User: Which surface does the binder cover on this TIGR04255 family protein from Methanosarcinales?

Target: MDISLIGANIVILAKNHNPSIISKEWLSQKRIIVDDFIKFTHTPAFSVVETEFFSLVVDQDRFQLSIKGDFQNKIEDLKQSMLTYVQALPEVPYSAVGFNFLYKIEVKKDVIKEIFRPPDEIFKELFSVNYQLGGIIKFKNAGFLVTINLQPNNNNNEYHEIKADVNFHYSLGDSSETSDVIEKYYQMKETSENILERLFSE

Starting binder, 81 residues: SLEEVKKIVKEGFSEGRSYESIAEEIKRKYSKEEVKEVAKELKEEIKRVSSSSGSSSSSELLKKLHTALLLIDIVLELFNQ

Predicted structure:
Amino acid sequence: MDISLIGANIVILAKNHNPSIISKEWLSQKRIIVDDFIKFTHTPAFSVVETEFFSLVVDQDRFQLSIKGDFQNKIEDLKQSMLTYVQALPEVPYSAVGFNFLYKIEVKKDVIKEIFRPPDEIFKELFSVNYQLGGIIKFKNAGFLVTINLQPNNNNNEYHEIKADVNFHYSLGDSSETSDVIEKYYQMKETSENILERLFSE
Amino acid sequence: SLEEVKKIVKEGFSEGRSYESIAEEIKRKYSKEEVKEVAKELKEEIKRVSSSSGSSSSSELLKKLHTALLLIDIVLELFNQ
């Protein structure tokens, strides 16, 4: 079994974000993004920024900062950039925080069918013996509503590839909670990894 | 269809899902040609709303439509990989 993180980001929701204040100069001046900009697109509806290690998208309702590729050593930098952002705009009425982790899981057998245990005879009758199974698990943890979406991606004789999309959603009761919730990002990453290791353990 | 895609986008945004996660879901559920048709329909809706009003509620709708089109462009880029 091999679990690899292939995507990681933080999303902050708020009504009436003002994308026009989120300029290249503002991001650099506030030290939210300190890397050199490879791409910058700025419109009244959204801003998109690309650097070597990060991708940023801002619209009226959302601020999303993503790690590009598999640069896992950038998790702390991602968290700090988001903290710097919310501290630079304390008057924004933040309403929710989303943590998103995308994993590639490689196992030797069809573990999804062992997790969900579909009715064998009915499924063989309807779908034959060569079908793929996915699933969604929702639960609450540490104030987050957690959604794990398991998708079969590749299947051969000795190899099963699964994509696991794990979303941690925190509805803020008060925007003053925002920084404290963001501080939990690494803890929630470890939680998602531990859960997946337990689920796909052979 | 445009309506199914709008629903996926609206729900994903409200859950704090990333642009990439929502785009991957759309890519799994629709062909490249279907997504191109959705993009065309979004562009037509933007033109229609732009020509019919200058009110603040129309301005907010236009911004949401442009944001949805940005997401659809991301889906189309995924098909090119």

Expert: It covers a face of strands and adjoining loops. The binder's first two helices and the loop between them lie along target residues including Asn9, Arg62, Gln64, Asn100, Asp165 and His169. Its fourth helix meets target Ala45, Phe46, Val48, Asp59 and Gln60. All structures and changes in binding here are computed, with no measurement to confirm them.

User: What happens when the binder gets E15Q, E20R and S21L?

Expert: Predicted affinity falls sharply. Originally, the backbone of Glu15 hydrogen-bonds to target His169, while Glu20 and Ser21 in helix 2 bond to target Gln64 and Asp165. Leucine lacks serine's hydroxyl, which may matter, but the variant has no reliable placement to inspect. The starting design remains the current lead.

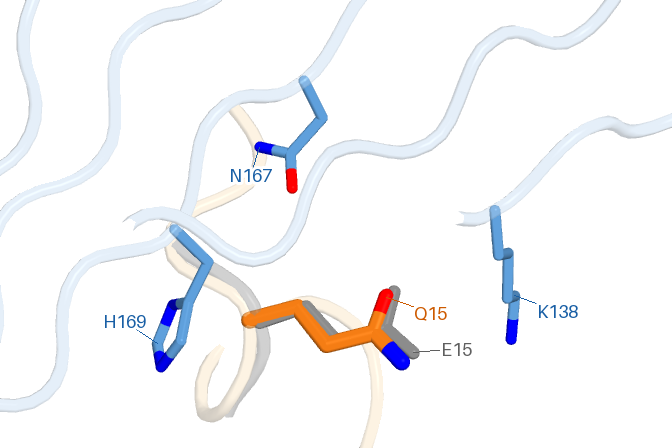
E15Q near target Lys138, Asn167 and His169, with the old side chain gray, the new one orange and target residues blue. Each close-up shows one of several predicted models, with close polar atoms joined by dashes; the text goes by what most predictions agree on, which may be fewer bonds.

User: How about S14P, E15W and S21T?

Expert: The predicted effect is negative. Pro14 only grazes the target, as serine does. Trp15 retains the backbone bond and reaches target Leu145, and Thr21 still bonds to target Asp165. Binder Thr67 loses target Asp59, but these contacts do not clearly explain the decline.

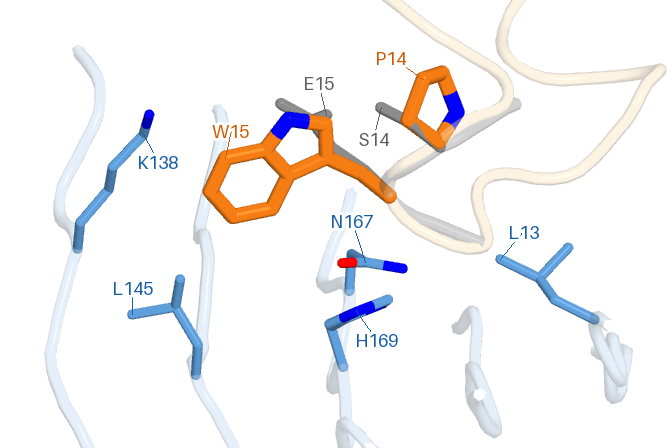
E15W and S14P with target Leu13, Leu145 and His169.

User: And F13K, V35L and K63V?

Expert: This variant is much less likely to bind, by the model, and its position is uncertain. It replaces Phe13, which rests against target Arg62, and Lys63, which touches target Ala45 and Gln60. Val35 in helix 3 has no lasting contact. Lysine beside the arginine could introduce repulsion.

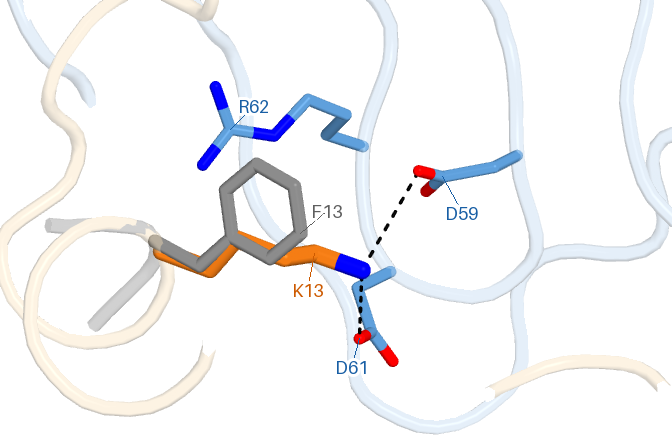
F13K beside target Asp59, Asp61 and Arg62.

User: What do E15K, R17M and Y19F do?

Expert: They are predicted to be strongly deleterious, leaving no dependable complex. Phenylalanine lacks the hydroxyl that lets Tyr19 bond to target Asp59. Glu15 and Arg17 bond through their backbones, to target His169 and Arg62, so any harm there may be indirect.

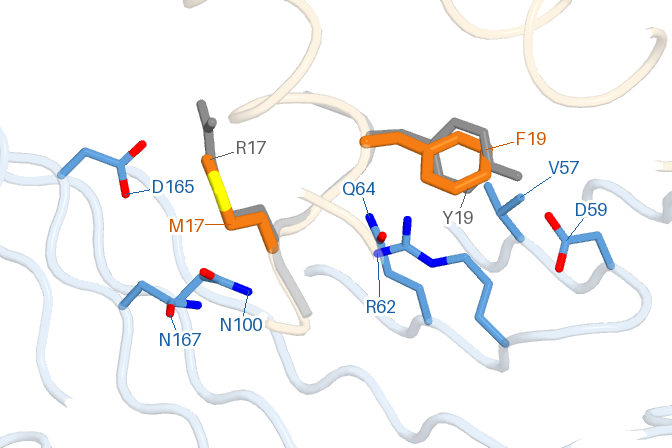
Y19F and R17M among target Val57, Asp59, Arg62 and Asn167.

User: What about E15A, R17S and K63R?

Expert: The modelled interface deteriorates severely, with no trustworthy arrangement emerging. Side chains shrink at the backbone-bonded positions 15 and 17, while position 63 stays positive beside target Ala45 and Gln60. The old contacts do not identify a cause.

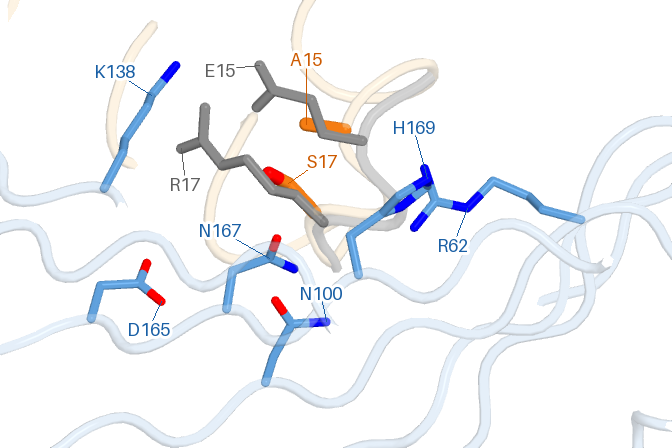
R17S and E15A near target Arg62, Asn167 and His169.

User: Suppose the binder takes R17K, S18I and S21H.

Expert: Predicted affinity drops steeply, and the binder cannot be placed with certainty. Lys17 conserves the charge, but Ser18 and Ser21, hydrogen-bonded to target Asn9 and Asp165, give way to bulkier residues. Crowding against the strands is one possible explanation.

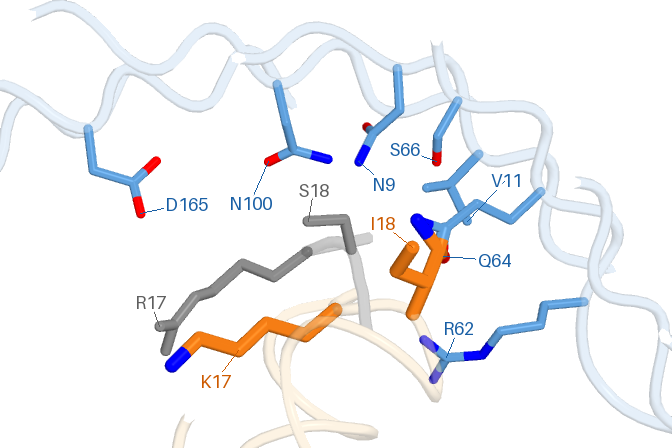
S18I and R17K near target Asn9, Arg62 and Asn100.

User: What comes of G16T with E60S?

Expert: The modelled interface improves greatly, and this variant becomes the current lead. Gly16, in the loop, offers just a backbone bond to target Asn100. Threonine keeps it, nestles against target Val11, Leu13, Ala96, Val97 and Gly98, and hydrogen-bonds to target Asn167 and His169. Its methyl and hydroxyl suit this partly nonpolar, partly polar pocket.

Nearby, Glu15 switches its backbone bond to target Arg62, and Ser18 loses its bond to target Asn9. Binder position 60 goes from slight contact to none that persists. Thr16 is therefore the likelier cause, though the substitutions are not separated.

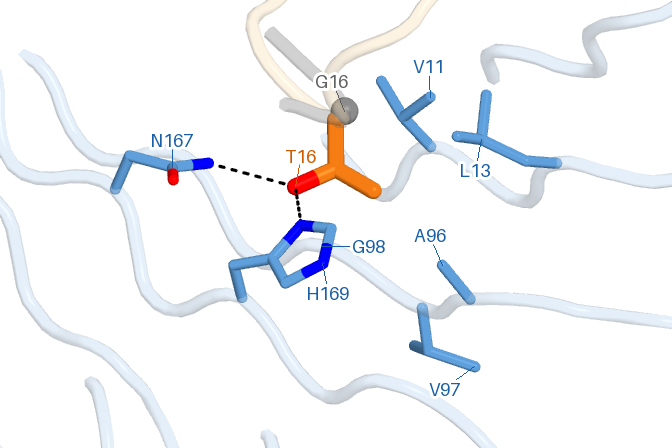
G16T among target Val11, Leu13, Ala96, Asn167 and His169.

User: On that background, what about R28L, K63P and L70G?

Expert: The predicted effect is strongly negative. Position 28 lets go of target Gln151, and glycine gives up Leu70's nonpolar contact with target Phe46 and Val48. Pro63 still touches target Ala45, but proline may distort helix 4. Binder Lys64 gains a salt bridge to target Asp61, yet the current lead stands.

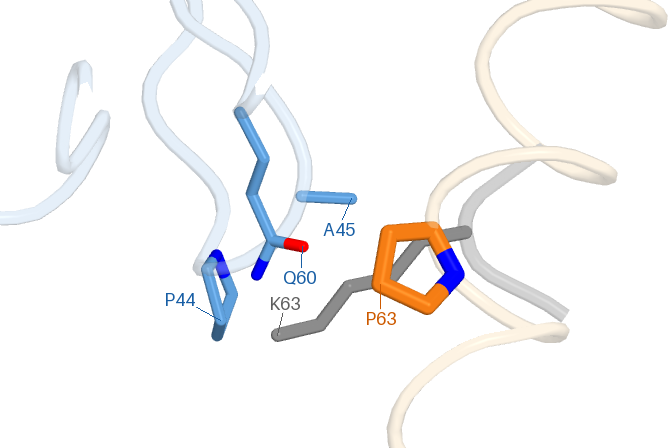
K63P beside target Pro44, Ala45 and Gln60.

User: How do G12E and H66V fare?

Expert: The binder becomes far less likely to bind, by the model. Val66 sits more firmly against target Phe46 than histidine does, but binder Leu70 loses that contact. In helix 1, Glu12 loses glycine's backbone bond to target Arg62, and Phe13 and Glu15 also disengage from it. The added side chain may displace this helix end.

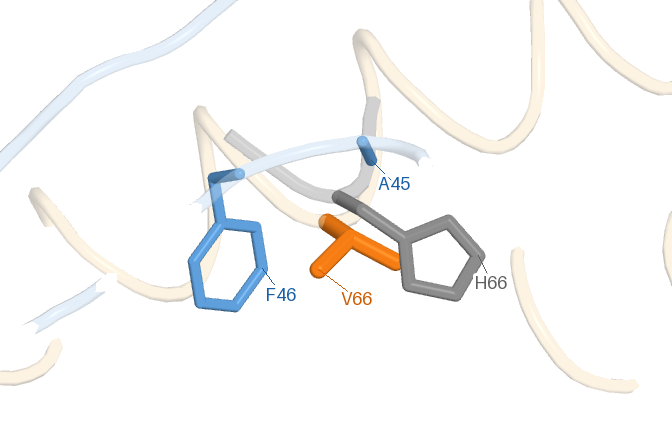
H66V next to target Ala45 and Phe46.

User: And E15D with S18N?

Expert: Predicted affinity falls. Asp15 preserves the backbone bond to target Arg62, and Asn18 presses against target Asn9, Gln64 and Asn100, which serine only brushes. However, binder Thr16 loses target Val11 and Phe13 loses target Arg62. The larger residue may nudge the loop out of place.

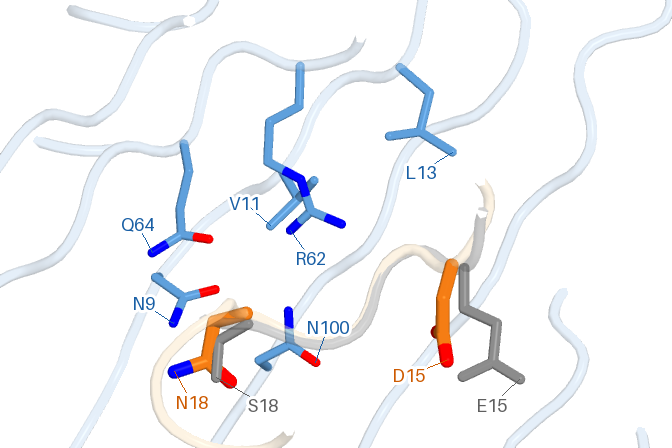
S18N and E15D near target Asn9, Arg62, Gln64 and Asn100.

User: What is the result of E20S and L70N?

Expert: This pair is predicted to be highly deleterious. Serine appears too short to keep Glu20's hydrogen bond to target Gln64. Asn70 still touches target Phe46 but loses Val48, and its polar amide is a poor chemical match for that patch. Either loss could contribute.

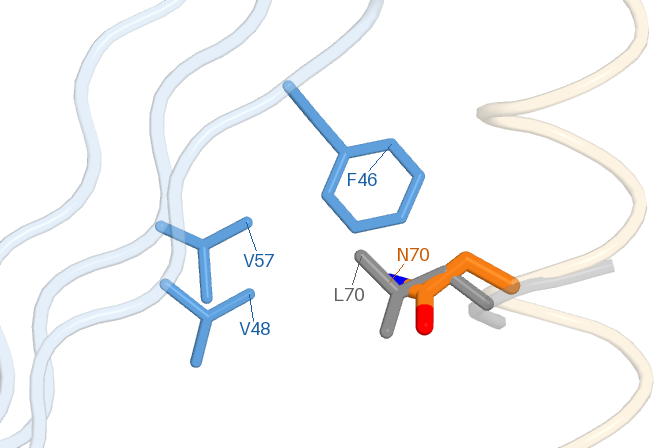
L70N with target Phe46, Val48 and Val57.

User: What follows from E15P, R28D and L70P?

Expert: The modelled interface deteriorates badly. Pro15 touches target His169 but loses the backbone bond to target Arg62, and Asp28 no longer reaches target Gln151. Binder Phe13 moves from target Arg62 toward Thr147 and Asn149. Pro70 keeps leucine's partners and adds target Val57, but both prolines may strain their helices.

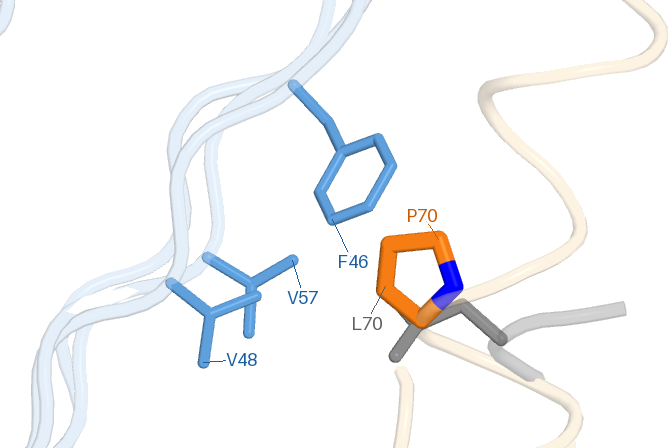
L70P facing target Phe46, Val48 and Val57.

User: How about R17Y and L70Y?

Expert: By the model, this variant is less likely to bind. Both tyrosines keep the earlier contacts, with Tyr17 adding target Asn167 and Tyr70 adding target Val57. Binder Glu15 loses its backbone bond to target Arg62, but otherwise the contacts offer little explanation.

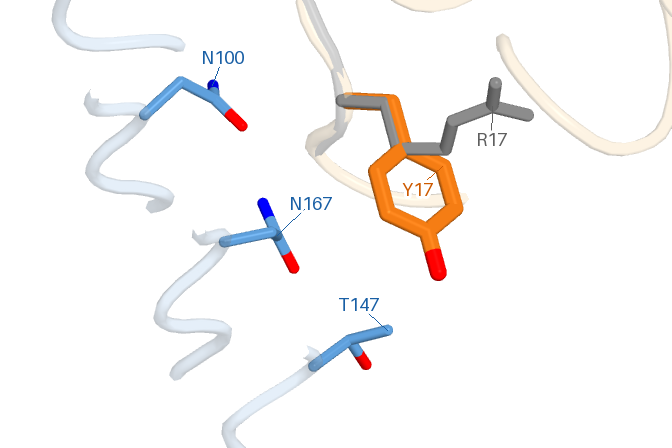
R17Y near target Asn100, Thr147 and Asn167.

User: What do S18R and K63L bring?

Expert: A large fall in predicted affinity. Arg18 meets target Asn9 and Asn100 and forms a salt bridge with Asp165, well beyond serine's light touch. Leu63 keeps target Ala45 and adds Gln60. These gains do not account for the result, though burying arginine or removing lysine's charge could be costly.

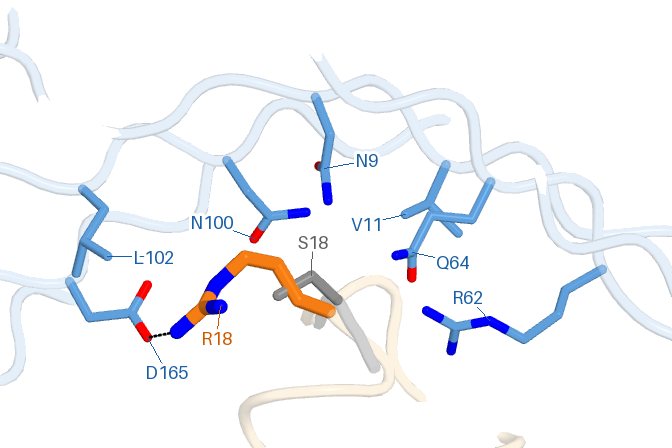
S18R among target Asn9, Asn100 and Asp165.

User: And T16L, E20K and L70K?

Expert: Their predicted effect is severely negative, and no credible binding geometry remains. Leucine is larger than Thr16 and lacks its hydroxyl for the pocket by target His169. Lys20 reverses the charge facing target Gln64, and Lys70 puts a charge where leucine meets target Phe46 and Val48. Any of these might be responsible.

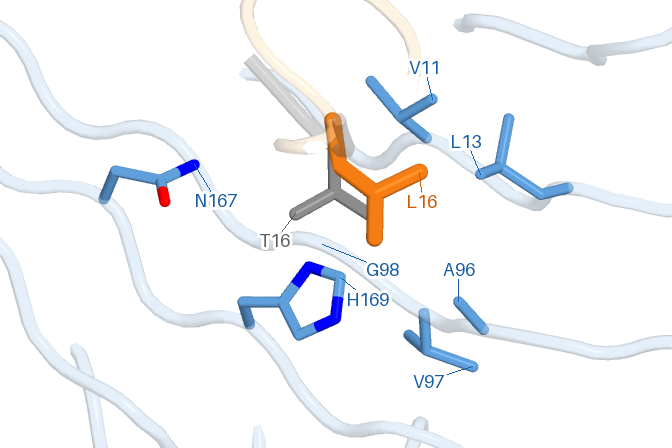
T16L by target Val11, Leu13, Asn167 and His169.

User: What happens with F13S, Y19H and S21D?

Expert: The combination is predicted to be very deleterious. Ser13 hardly reaches target Arg62, where phenylalanine lies flush. His19 retains target Val57 and Gln64 but loses tyrosine's bond to Asp59. Asp21 replaces serine's hydrogen bond to target Asp165 with a close approach of negative charges, which probably repel.

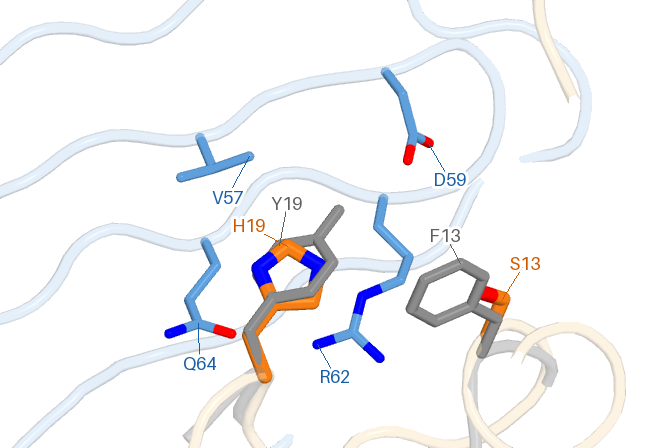
Y19H and F13S near target Val57, Asp59, Arg62 and Gln64.

User: What about Y19D, K64R and T67V?

Expert: Predicted affinity rises, making this variant the current lead. Asp19 gives up tyrosine's contacts with target Val57 and Asp59, but keeps the backbone bond to target Gln64 and forms a salt bridge with Arg62. Binder Arg64 turns lysine's glancing contact with target Asp61 into another salt bridge. Val67 stays against target Asp59 and adds Phe46, which suits its nonpolar side chain.

Meanwhile, binder Glu15 and Arg17 lose their backbone bonds to target Arg62, and Glu15 bonds to target Asn167 and His169 instead. Better charge pairing plausibly helps, but no substitution can take sole credit.

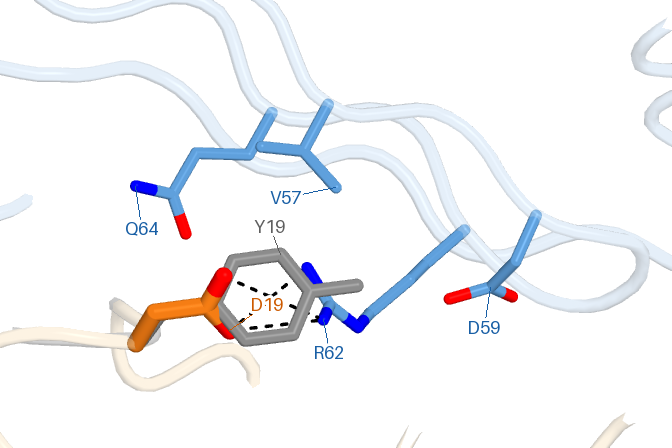
Y19D with target Val57, Asp59, Arg62 and Gln64.

User: Which design is best overall?

Expert: The one carrying G16T, Y19D, E60S, K64R and T67V. It is far more likely to bind than the starting design, by the model, and its interface is predicted with confidence.

Final binder: SLEEVKKIVKEGFSETRSDESIAEEIKRKYSKEEVKEVAKELKEEIKRVSSSSGSSSSSSLLKRLHVALLLIDIVLELFNQ

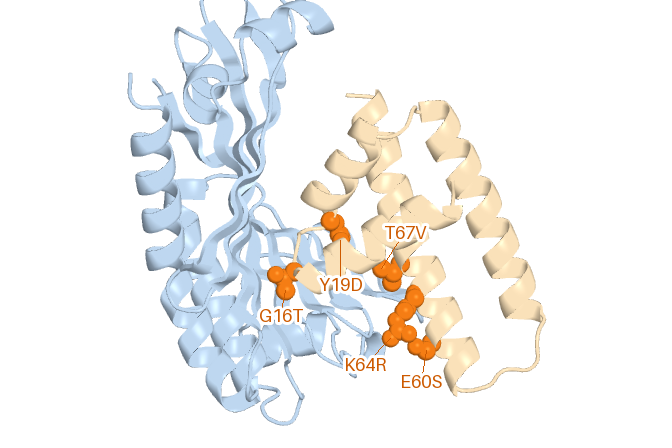
The whole final complex, with the target pale blue, the binder pale orange and side chains that differ from the start as orange spheres.

User: So what does this target want from a binder?

Expert: The predictions favor a compact anchor at binder position 16, with threonine filling the pocket by target Val11, Leu13 and His169 while its backbone bonds to Asn100 and Asn167. Around it, they favor Phe13 against target Arg62, small serines at 18 and 21, Glu20 bonding to target Gln64, and Arg28 reaching target Gln151.

Complementary charges also feature: binder Asp19, Glu24 and Arg64 pair with target Arg62, Lys163 and Asp61, respectively. On helix 4, nonpolar Val67 and Leu70 cover target Phe46, with Lys63 beside target Ala45 and Gln60.

Since substitutions come in groups, the cautions are inferences. The predictions argue against bulk at binder positions 16 and 18, an acid facing target Asp165, prolines in the contacting helices, and glycine or polar residues in place of Leu70.